# Shaping a nanobody against Cysteine-rich CWC

The target, Cysteine-rich CWC: MATEVVLESRLTCPLCGHAETEVMPTDVCQWFHDCKGCHAVLKPLPGDCCVFCSYGTVPCPPIRNGQSCCG

The starting nanobody, numbered sequentially along its chain: QVQLQESGGGLVQAGGSLRLSCAASGRTSNLISMGWFRQAPGKEREFVATVLLVFGEIVYADFVKGRFTLSRDNAKNMVYLQMNSLKPEDTAVYYCGALTLRRLGGYTRFTWYWGQGTQVTVSS

In silico complex, binder last:
């Protein structure tokens, strides 16, 4: 079987509560995310390397694999 | 685990002003945002204004920007909504909302807490 599932993380906007399931990039740490609910441009919380680590249900792929932030 | 207490609602004539207050208590160390949402009869709860506490970033819904001002007192875990130039369409129950974040092995778990709501009624 194809052995990898597309990586999904449900991002929740900390400002307006809008939540949406996003497919995470596997090869970059996404720093900015435009919230479709309130149009805020989100960035990671202090200490996080991507918006999925801060606001997603599943962290970005490098963090999930035990690596430090993408960089 | 977080309790929110709203106050300041009431009846006001169109063009008037109200100031809403919300105090957070309990386990407040994990709070990342606080703010206000509203729900009119027959409608879904809608975003009004919030602050992302770590950055101090405040965002307003398009329909209230310029008339409402969100402010906070971090020492007391309080947020306020100054509502000016009120219109009948602002009539709703206003809820204080607070978002907490908890980390479990690099995974993030969000929990929203809500107050009981305070009625704002704007007569024409």
């Amino acid at each position: 079987m194809a052995t990898e599932v597309v990586l999904e993380s449900r991002l929740t906007c900390p400002l307006c509560g809008h939540a949406e399931t996003e497919v995470m990039p596997t090869d970059v740490c996404q720093w900015f995310h435009d919230c479709k609910g309130c149009h805020a441009v989100l960035k990671p919380l202090p200490g996080d390397c991507c918006v999925f680590c801060s606001y997603g249900t599943v962290p970005c792929p490098p963090i999930r694999n035990g690596q430090s932030c993408c960089g | 685990q977080v309790q929110l207490q709203e106050s300041g609602g009431g009846l006001v004539q169109a063009g008037g002003s109200l100031r809403l207050s919300c105090a957070a208590s309990g386990r407040t160390s994990n709070l990342i945002s606080m703010g206000w949402f509203r729900q009119a009869p027959g409608k879904e709860r809608e975003f009004v204004a919030t602050v992302l506490l770590v950055f101090g970033e405040i965002v307003y819904a398009d329909f209230v920007k310029g008339r409402f001002t969100l402010s906070r007192d971090n020492a007391k875990n309080m947020v306020y909504l100054q509502m000016n130039s009120l219109k009948p369409e602002d009539t709703a129950v206003y809820y204080c909302g607070a978002l907490t974040l908890r980390r479990l092995g690099g995974y993030t778990r969000f929990t929203w807490y809500w107050g009981q709501g305070t009625q704002v009624t704007v007569s024409s």

All structures here are predicted, and each effect comes from comparing computed interfaces, not from measurement.

## 1. Positions 33 and 57

This mutant changes the binder's S to E at position 33 and E to F at position 57. S33 hydrogen-bonds to the backbone of target P14; E57 grazes target L15, A40 and V41.

Flag on this pair: a possible large loss of predicted affinity. No reliable pose emerges to explain it, and the starting sequence remains the working design.

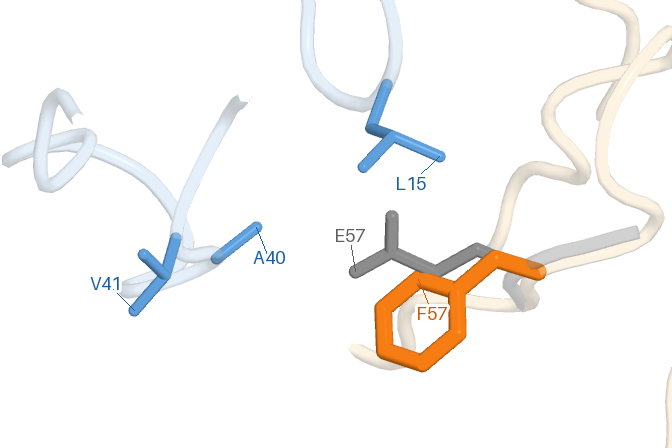
E to F at position 57, overlaid on the earlier pose, with the old side chain gray, the new orange, and target L15, A40 and V41 blue. Dashes in these pictures mark polar contacts in a single prediction; the text goes by what most predictions agree on, which may be fewer bonds.

## 2. Position 110

F to L at position 110 alters a CDR3 residue resting against target T12 and Y55.

With leucine, the modelled binder appears to bind more tightly, and the replacement is kept. Both contacts persist, so the smaller side chain may simply fit more comfortably.

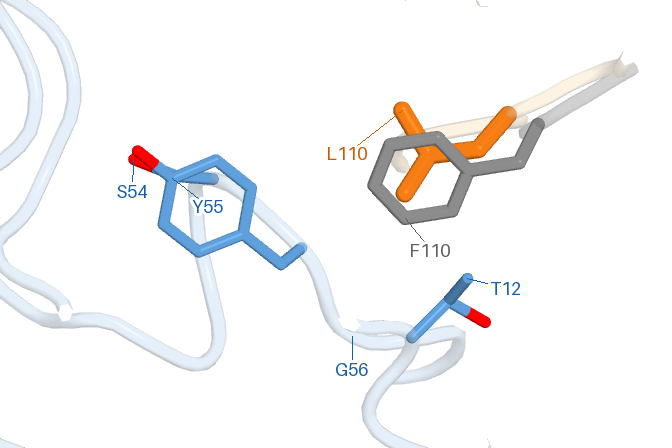
F to L at position 110, with target T12 and Y55.

## 3. Position 33

S to P at position 33 replaces the serine bonded to target P14.

Relative to the working design, proline is predicted to be highly detrimental and is dropped. The pose is uncertain, but proline lacks a hydrogen-bond donor and may distort CDR1.

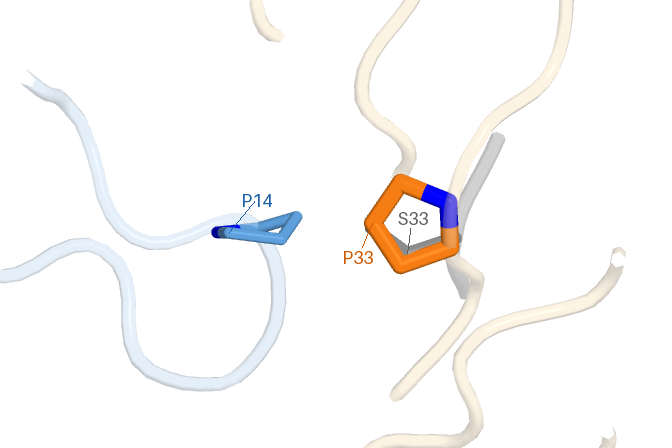
S to P at position 33, with target P14.

## 4. Positions 50 and 51

Next come T to M at position 50 and V to I at position 51. T50 touches target L15 and hydrogen-bonds to its backbone; V51 only brushes it.

Basically, predicted binding hardly moves, and neither is kept. M50 loses the bond but still contacts L15, perhaps compensating with hydrophobic surface.

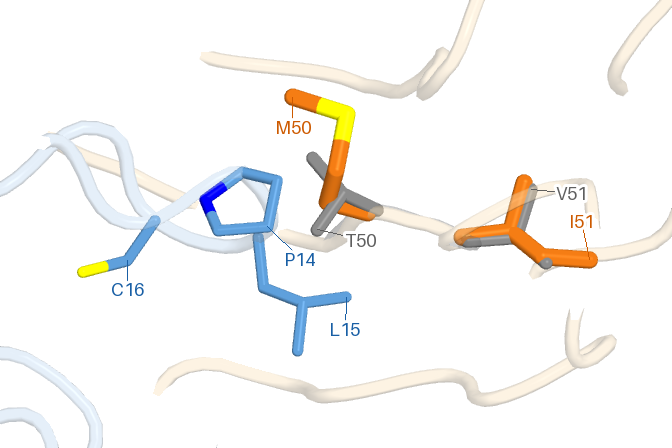
The replacements at positions 50 and 51, with target P14, L15 and C16.

## 5. Positions 108 and 110

T to R at position 108 accompanies L to I at position 110. T108 hydrogen-bonds to the backbone of target C53; L110 meets target T12 and Y55.

Flag on this mutant: a possible loss of predicted affinity, so it is dropped. R108 adds a salt bridge to target D48, while binder R103 loses its bond to C53. The arginines may compete, or isoleucine may fit poorly.

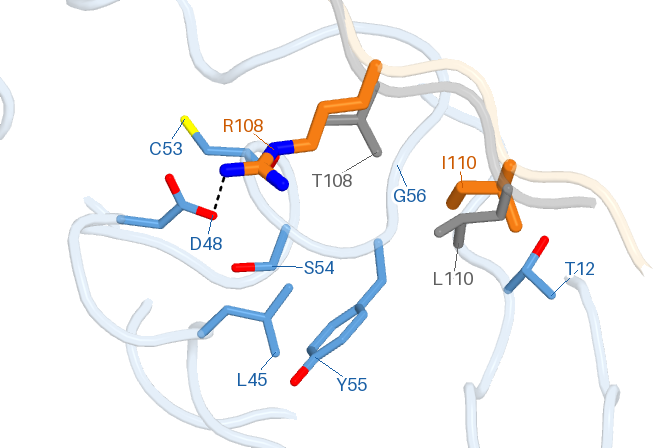
The replacements at positions 108 and 110, with target T12, D48, C53 and Y55.

## 6. Positions 55 and 110

Take F to W at position 55 with L to I at position 110. F55 lies against target K43 and P46, and L110 against target T12 and Y55.

With both, the modelled binder appears to bind far less tightly, and neither stays. Those contacts survive and W55 hydrogen-bonds to the backbone of target P44, though binder L52 leaves target L15. The contacts do not explain so large a drop.

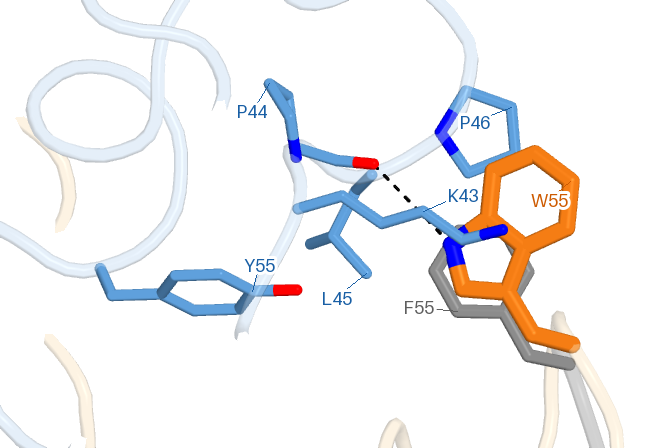
F to W at position 55, with target K43, P44 and P46.

## 7. Position 33

S to L at position 33 puts a hydrophobic group where serine bonds to target P14.

Leucine is predicted to be strongly detrimental and is discarded. As with glutamate and proline, no dependable pose results, suggesting a need for a small hydrogen-bond donor.

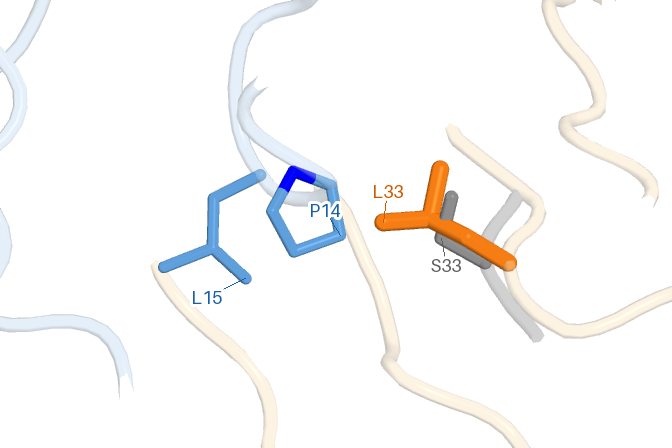
S to L at position 33, with target P14 and L15.

## 8. Positions 52 and 112

This mutant pairs L to S at position 52 with W to E at position 112. L52 contacts target P14 and L15; W112 contacts target G17.

Basically, the pair leaves predicted binding about level and is not adopted. Both positions largely disengage. New hydrogen bonds, from binder R103 and T108 to target P46 and D48 respectively, may offset the losses.

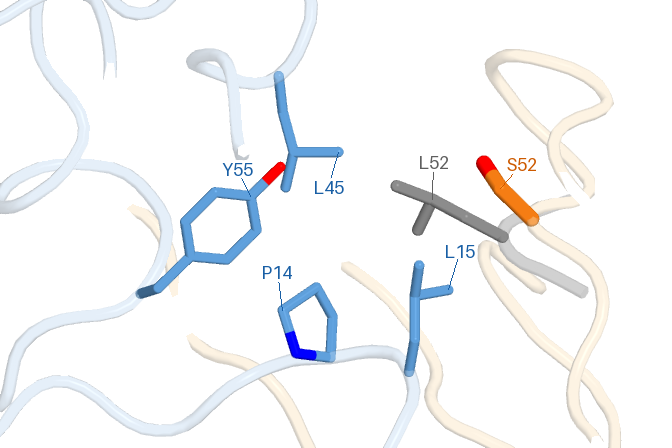
L to S at position 52, with target P14 and L15.

## 9. Positions 107 and 108

Consider Y to S at position 107 and T to N at position 108. Y107 covers target V58 and P59; T108 bonds to target C53.

Flag on these replacements: a possible gain in predicted affinity. Both are kept. S107 makes little contact, but N108 hydrogen-bonds to the backbones of target C53 and G56 and pairs backbone to backbone with target T57. This network plausibly helps, although neither replacement is tested alone.

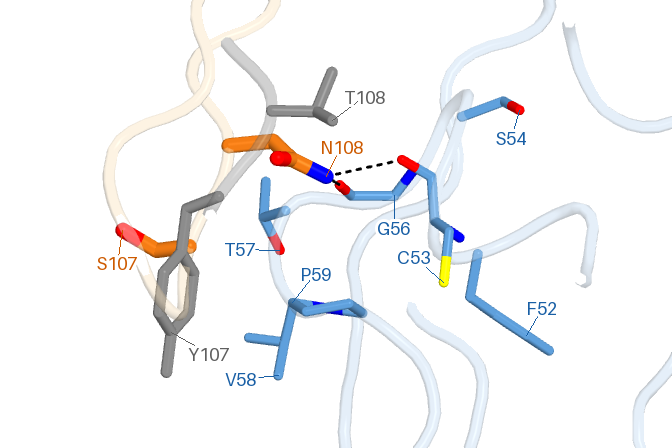
The replacements at positions 107 and 108, with target C53, G56, T57 and P59.

## 10. Positions 55 and 57

F to Y at position 55 comes with E to L at position 57. F55 spans target K43 through P46; E57 skims target L15, A40 and V41.

With these, the modelled binder appears to bind about as tightly, so the working design stands. The tyrosine bonds to the backbone of target P44 but leaves L45, and the leucine meets target L15, possibly an even trade.

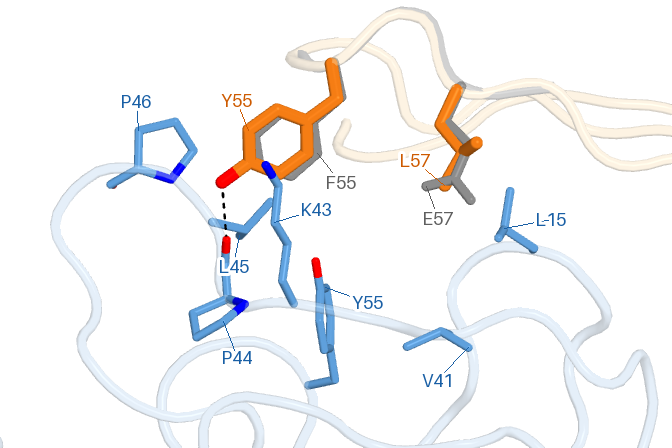
The replacements at positions 55 and 57, with target L15 and K43 through P46.

## 11. Positions 54 and 57

Now take V to A at position 54 and E to R at position 57. V54 touches target P46; E57 scarcely reaches the target.

The pair is predicted to be beneficial and joins the working design. A54 retains the contact, R57 hydrogen-bonds to the backbone of target V41, and binder I32 reaches target L45. Either the new bond or reduced bulk could help.

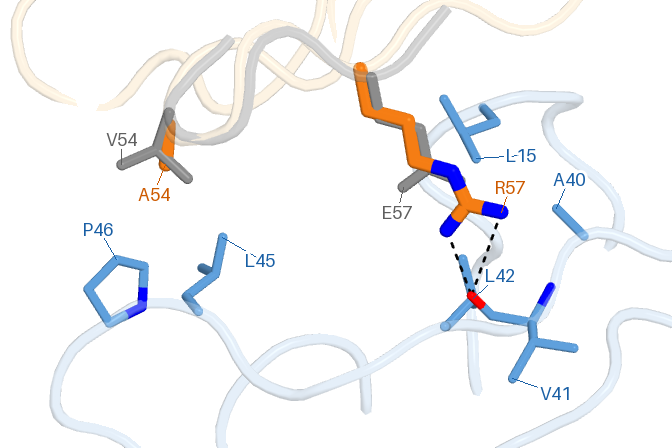
The replacements at positions 54 and 57, with target V41, L45 and P46.

## 12. Positions 108 and 110

N to R at position 108 accompanies L to I at position 110. N108 bonds to target C53, G56 and T57; L110 contacts target T12, Y55 and G56.

Basically, this pushes predicted binding sharply downward, and it is dropped. R108 keeps only the C53 bond and I110 loses T12, so a thinner network and poorer packing may both contribute.

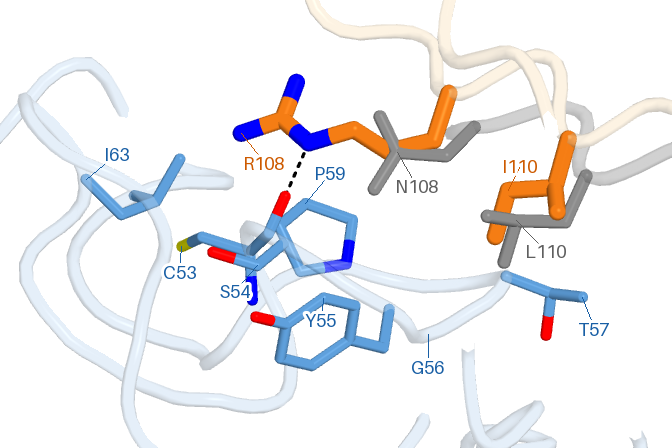
The replacements at positions 108 and 110, with target C53, Y55, G56 and T57.

## 13. Positions 101 and 103

Here we have L to Q at position 101 and R to L at position 103. L101 touches target S54; R103 forms a salt bridge with target D48 and bonds to the backbone of target C53.

Flag on this pair: a possible large fall in predicted affinity. Neither is kept. Q101 bonds to the backbone of S54, but L103 has no lasting contact, making the lost charge pairing a likely cause.

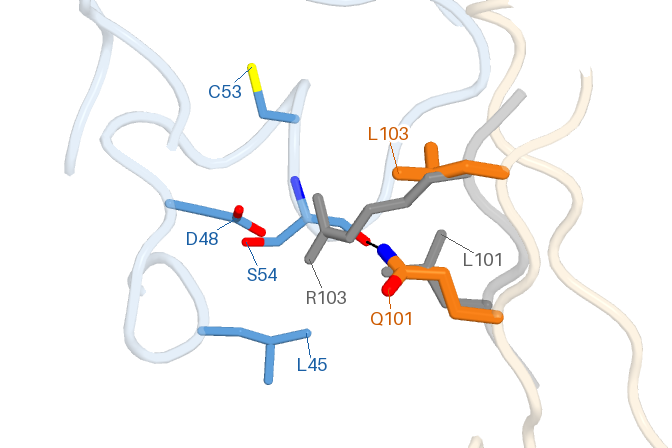
The replacements at positions 101 and 103, with target D48, C53 and S54.

## 14. Positions 52 and 112

L to E at position 52 comes with W to Y at position 112. L52 touches target P14; W112 now meets target T12, P14 and G17.

With both, the modelled binder appears to bind much more weakly, and they are discarded. Y112 does gain hydrogen bonds to the backbones of target C13, P14 and G17. Since serine at 52 is tolerated in mutant 8, the cost may lie in pressing charged E52 against hydrophobic target L15.

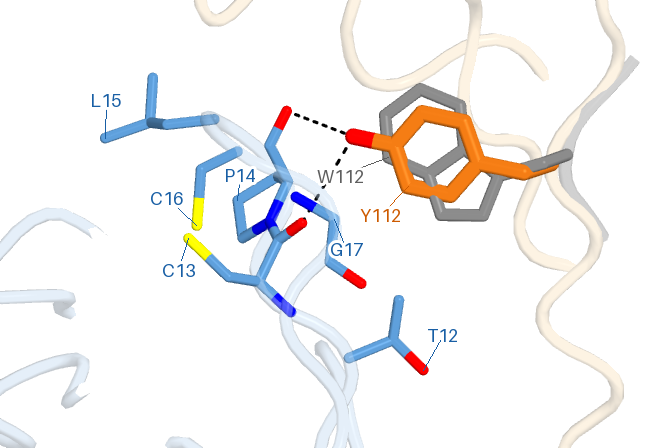
W to Y at position 112, with target C13, P14 and G17.

## 15. Positions 101 and 103

Next are L to F at position 101 and R to H at position 103. L101 rests on target S54; R103 engages target D48 and C53.

The pair is predicted to be detrimental and is dropped. F101 retains its contact, but H103 disengages. Shorter and mostly uncharged, histidine probably cannot replace arginine opposite the aspartate.

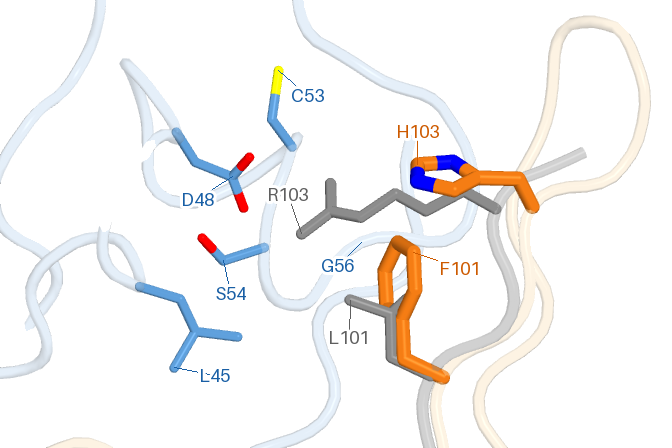
The replacements at positions 101 and 103, with target D48, C53 and S54.

## 16. Positions 55 and 110

F to G at position 55 accompanies L to I at position 110. F55 covers target K43, L45 and P46; L110 meets target T12, Y55 and G56.

Basically, the pair pushes predicted binding downward and is not kept. I110 preserves its contacts, while G55 holds none steadily. Losing the ring may matter, but every mutant containing I110 fares worse, so the cause is unresolved.

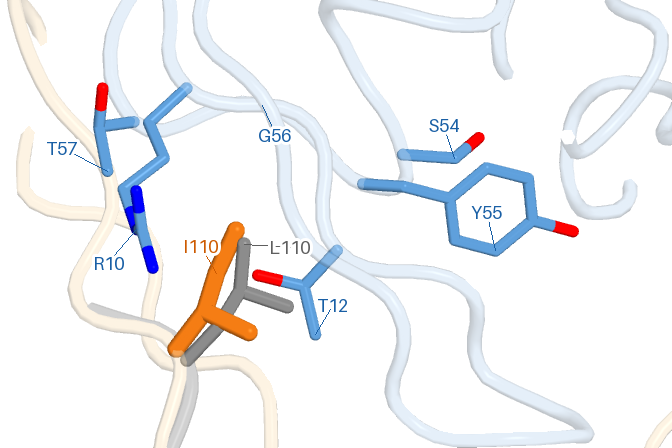
L to I at position 110, with target T12, Y55 and G56.

## 17. Positions 99 and 112

Consider L to F at position 99 and W to T at position 112. Both old residues touch target T12 and P14, and W112 also reaches target G17.

Flag on this mutant: a possible loss of predicted affinity. It is set aside. F99 extends to G17 while T112 disengages. Mutant 8 tolerates losing tryptophan, so either W112 matters more now or F99 crowds the site.

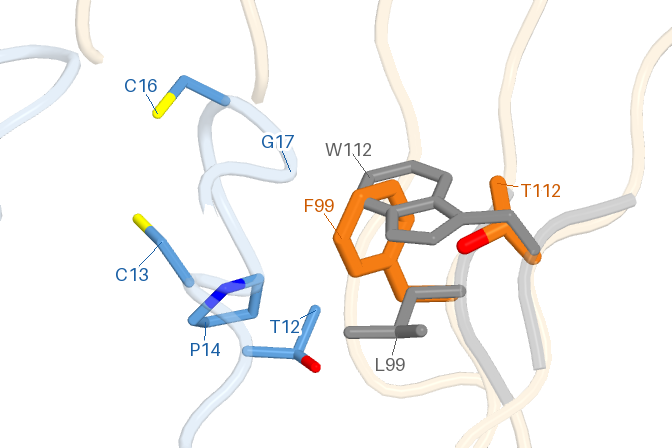
The replacements at positions 99 and 112, with target T12, P14 and G17.

## 18. Position 57

R to L at position 57 replaces the arginine bonded to target V41.

With leucine, the modelled binder appears to bind about as tightly, and R57 stays. L57 merely brushes target L15. The bond thus seems dispensable, hinting that A54 contributes to the gain in mutant 11.

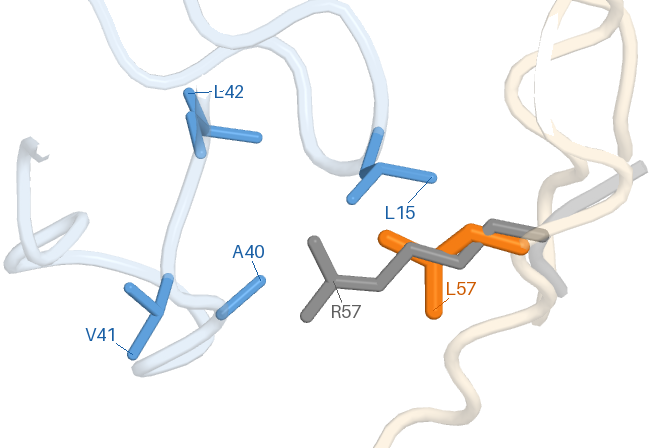
R to L at position 57, with target L15 and V41.

## 19. Position 55

F to Y at position 55 adds a hydroxyl to the ring lying on target K43, L45 and P46.

Tyrosine is predicted to be roughly neutral and is not adopted. It keeps those contacts and bonds to the backbone of target P44, perhaps only repaying the cost of shedding water.

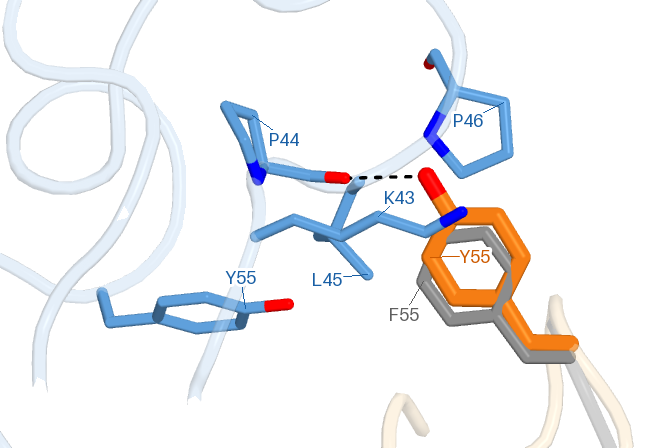
F to Y at position 55, with target K43 through P46.

## What the predictions favor

The best design carries A54, R57, S107, N108 and L110: QVQLQESGGGLVQAGGSLRLSCAASGRTSNLISMGWFRQAPGKEREFVATVLLAFGRIVYADFVKGRFTLSRDNAKNMVYLQMNSLKPEDTAVYYCGALTLRRLGGSNRLTWYWGQGTQVTVSS

It is predicted to bind far better than the start, with moderate confidence in the modelled interface.

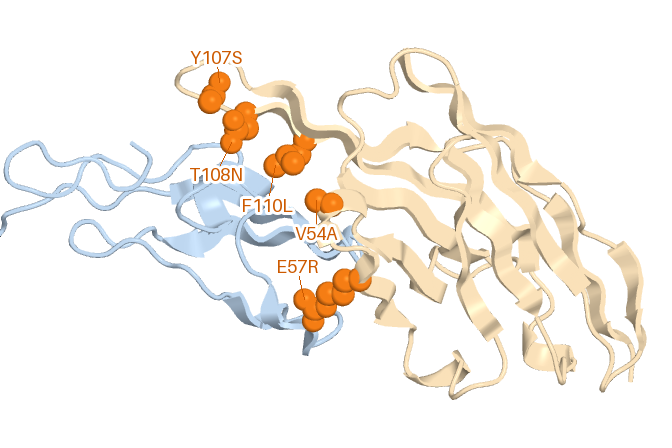
The final complex, target pale blue and binder pale orange, with side chains that differ from the start as orange spheres.

The predictions favor hydrogen bonds to the target's backbone: a small serine at binder position 33 for target P14, and asparagine at 108, alongside S107, for target C53, G56 and T57. They also favor arginine at 103 opposite target D48.

Around these, binder F37, F47, L99 and W112 cover target T12 and P14 through G17. Leucine is preferred to phenylalanine at binder position 110, while phenylalanine or tyrosine at 55, beside a small A54, suits target K43 through P46. Binder positions 50, 51 and 57 tolerate some variation.

The predictions argue against replacing binder S33. On the weaker evidence of paired replacements, they also disfavor losing R103, glutamate at 52, glycine or tryptophan at 55, arginine at 108, isoleucine at 110, and F99 combined with T112.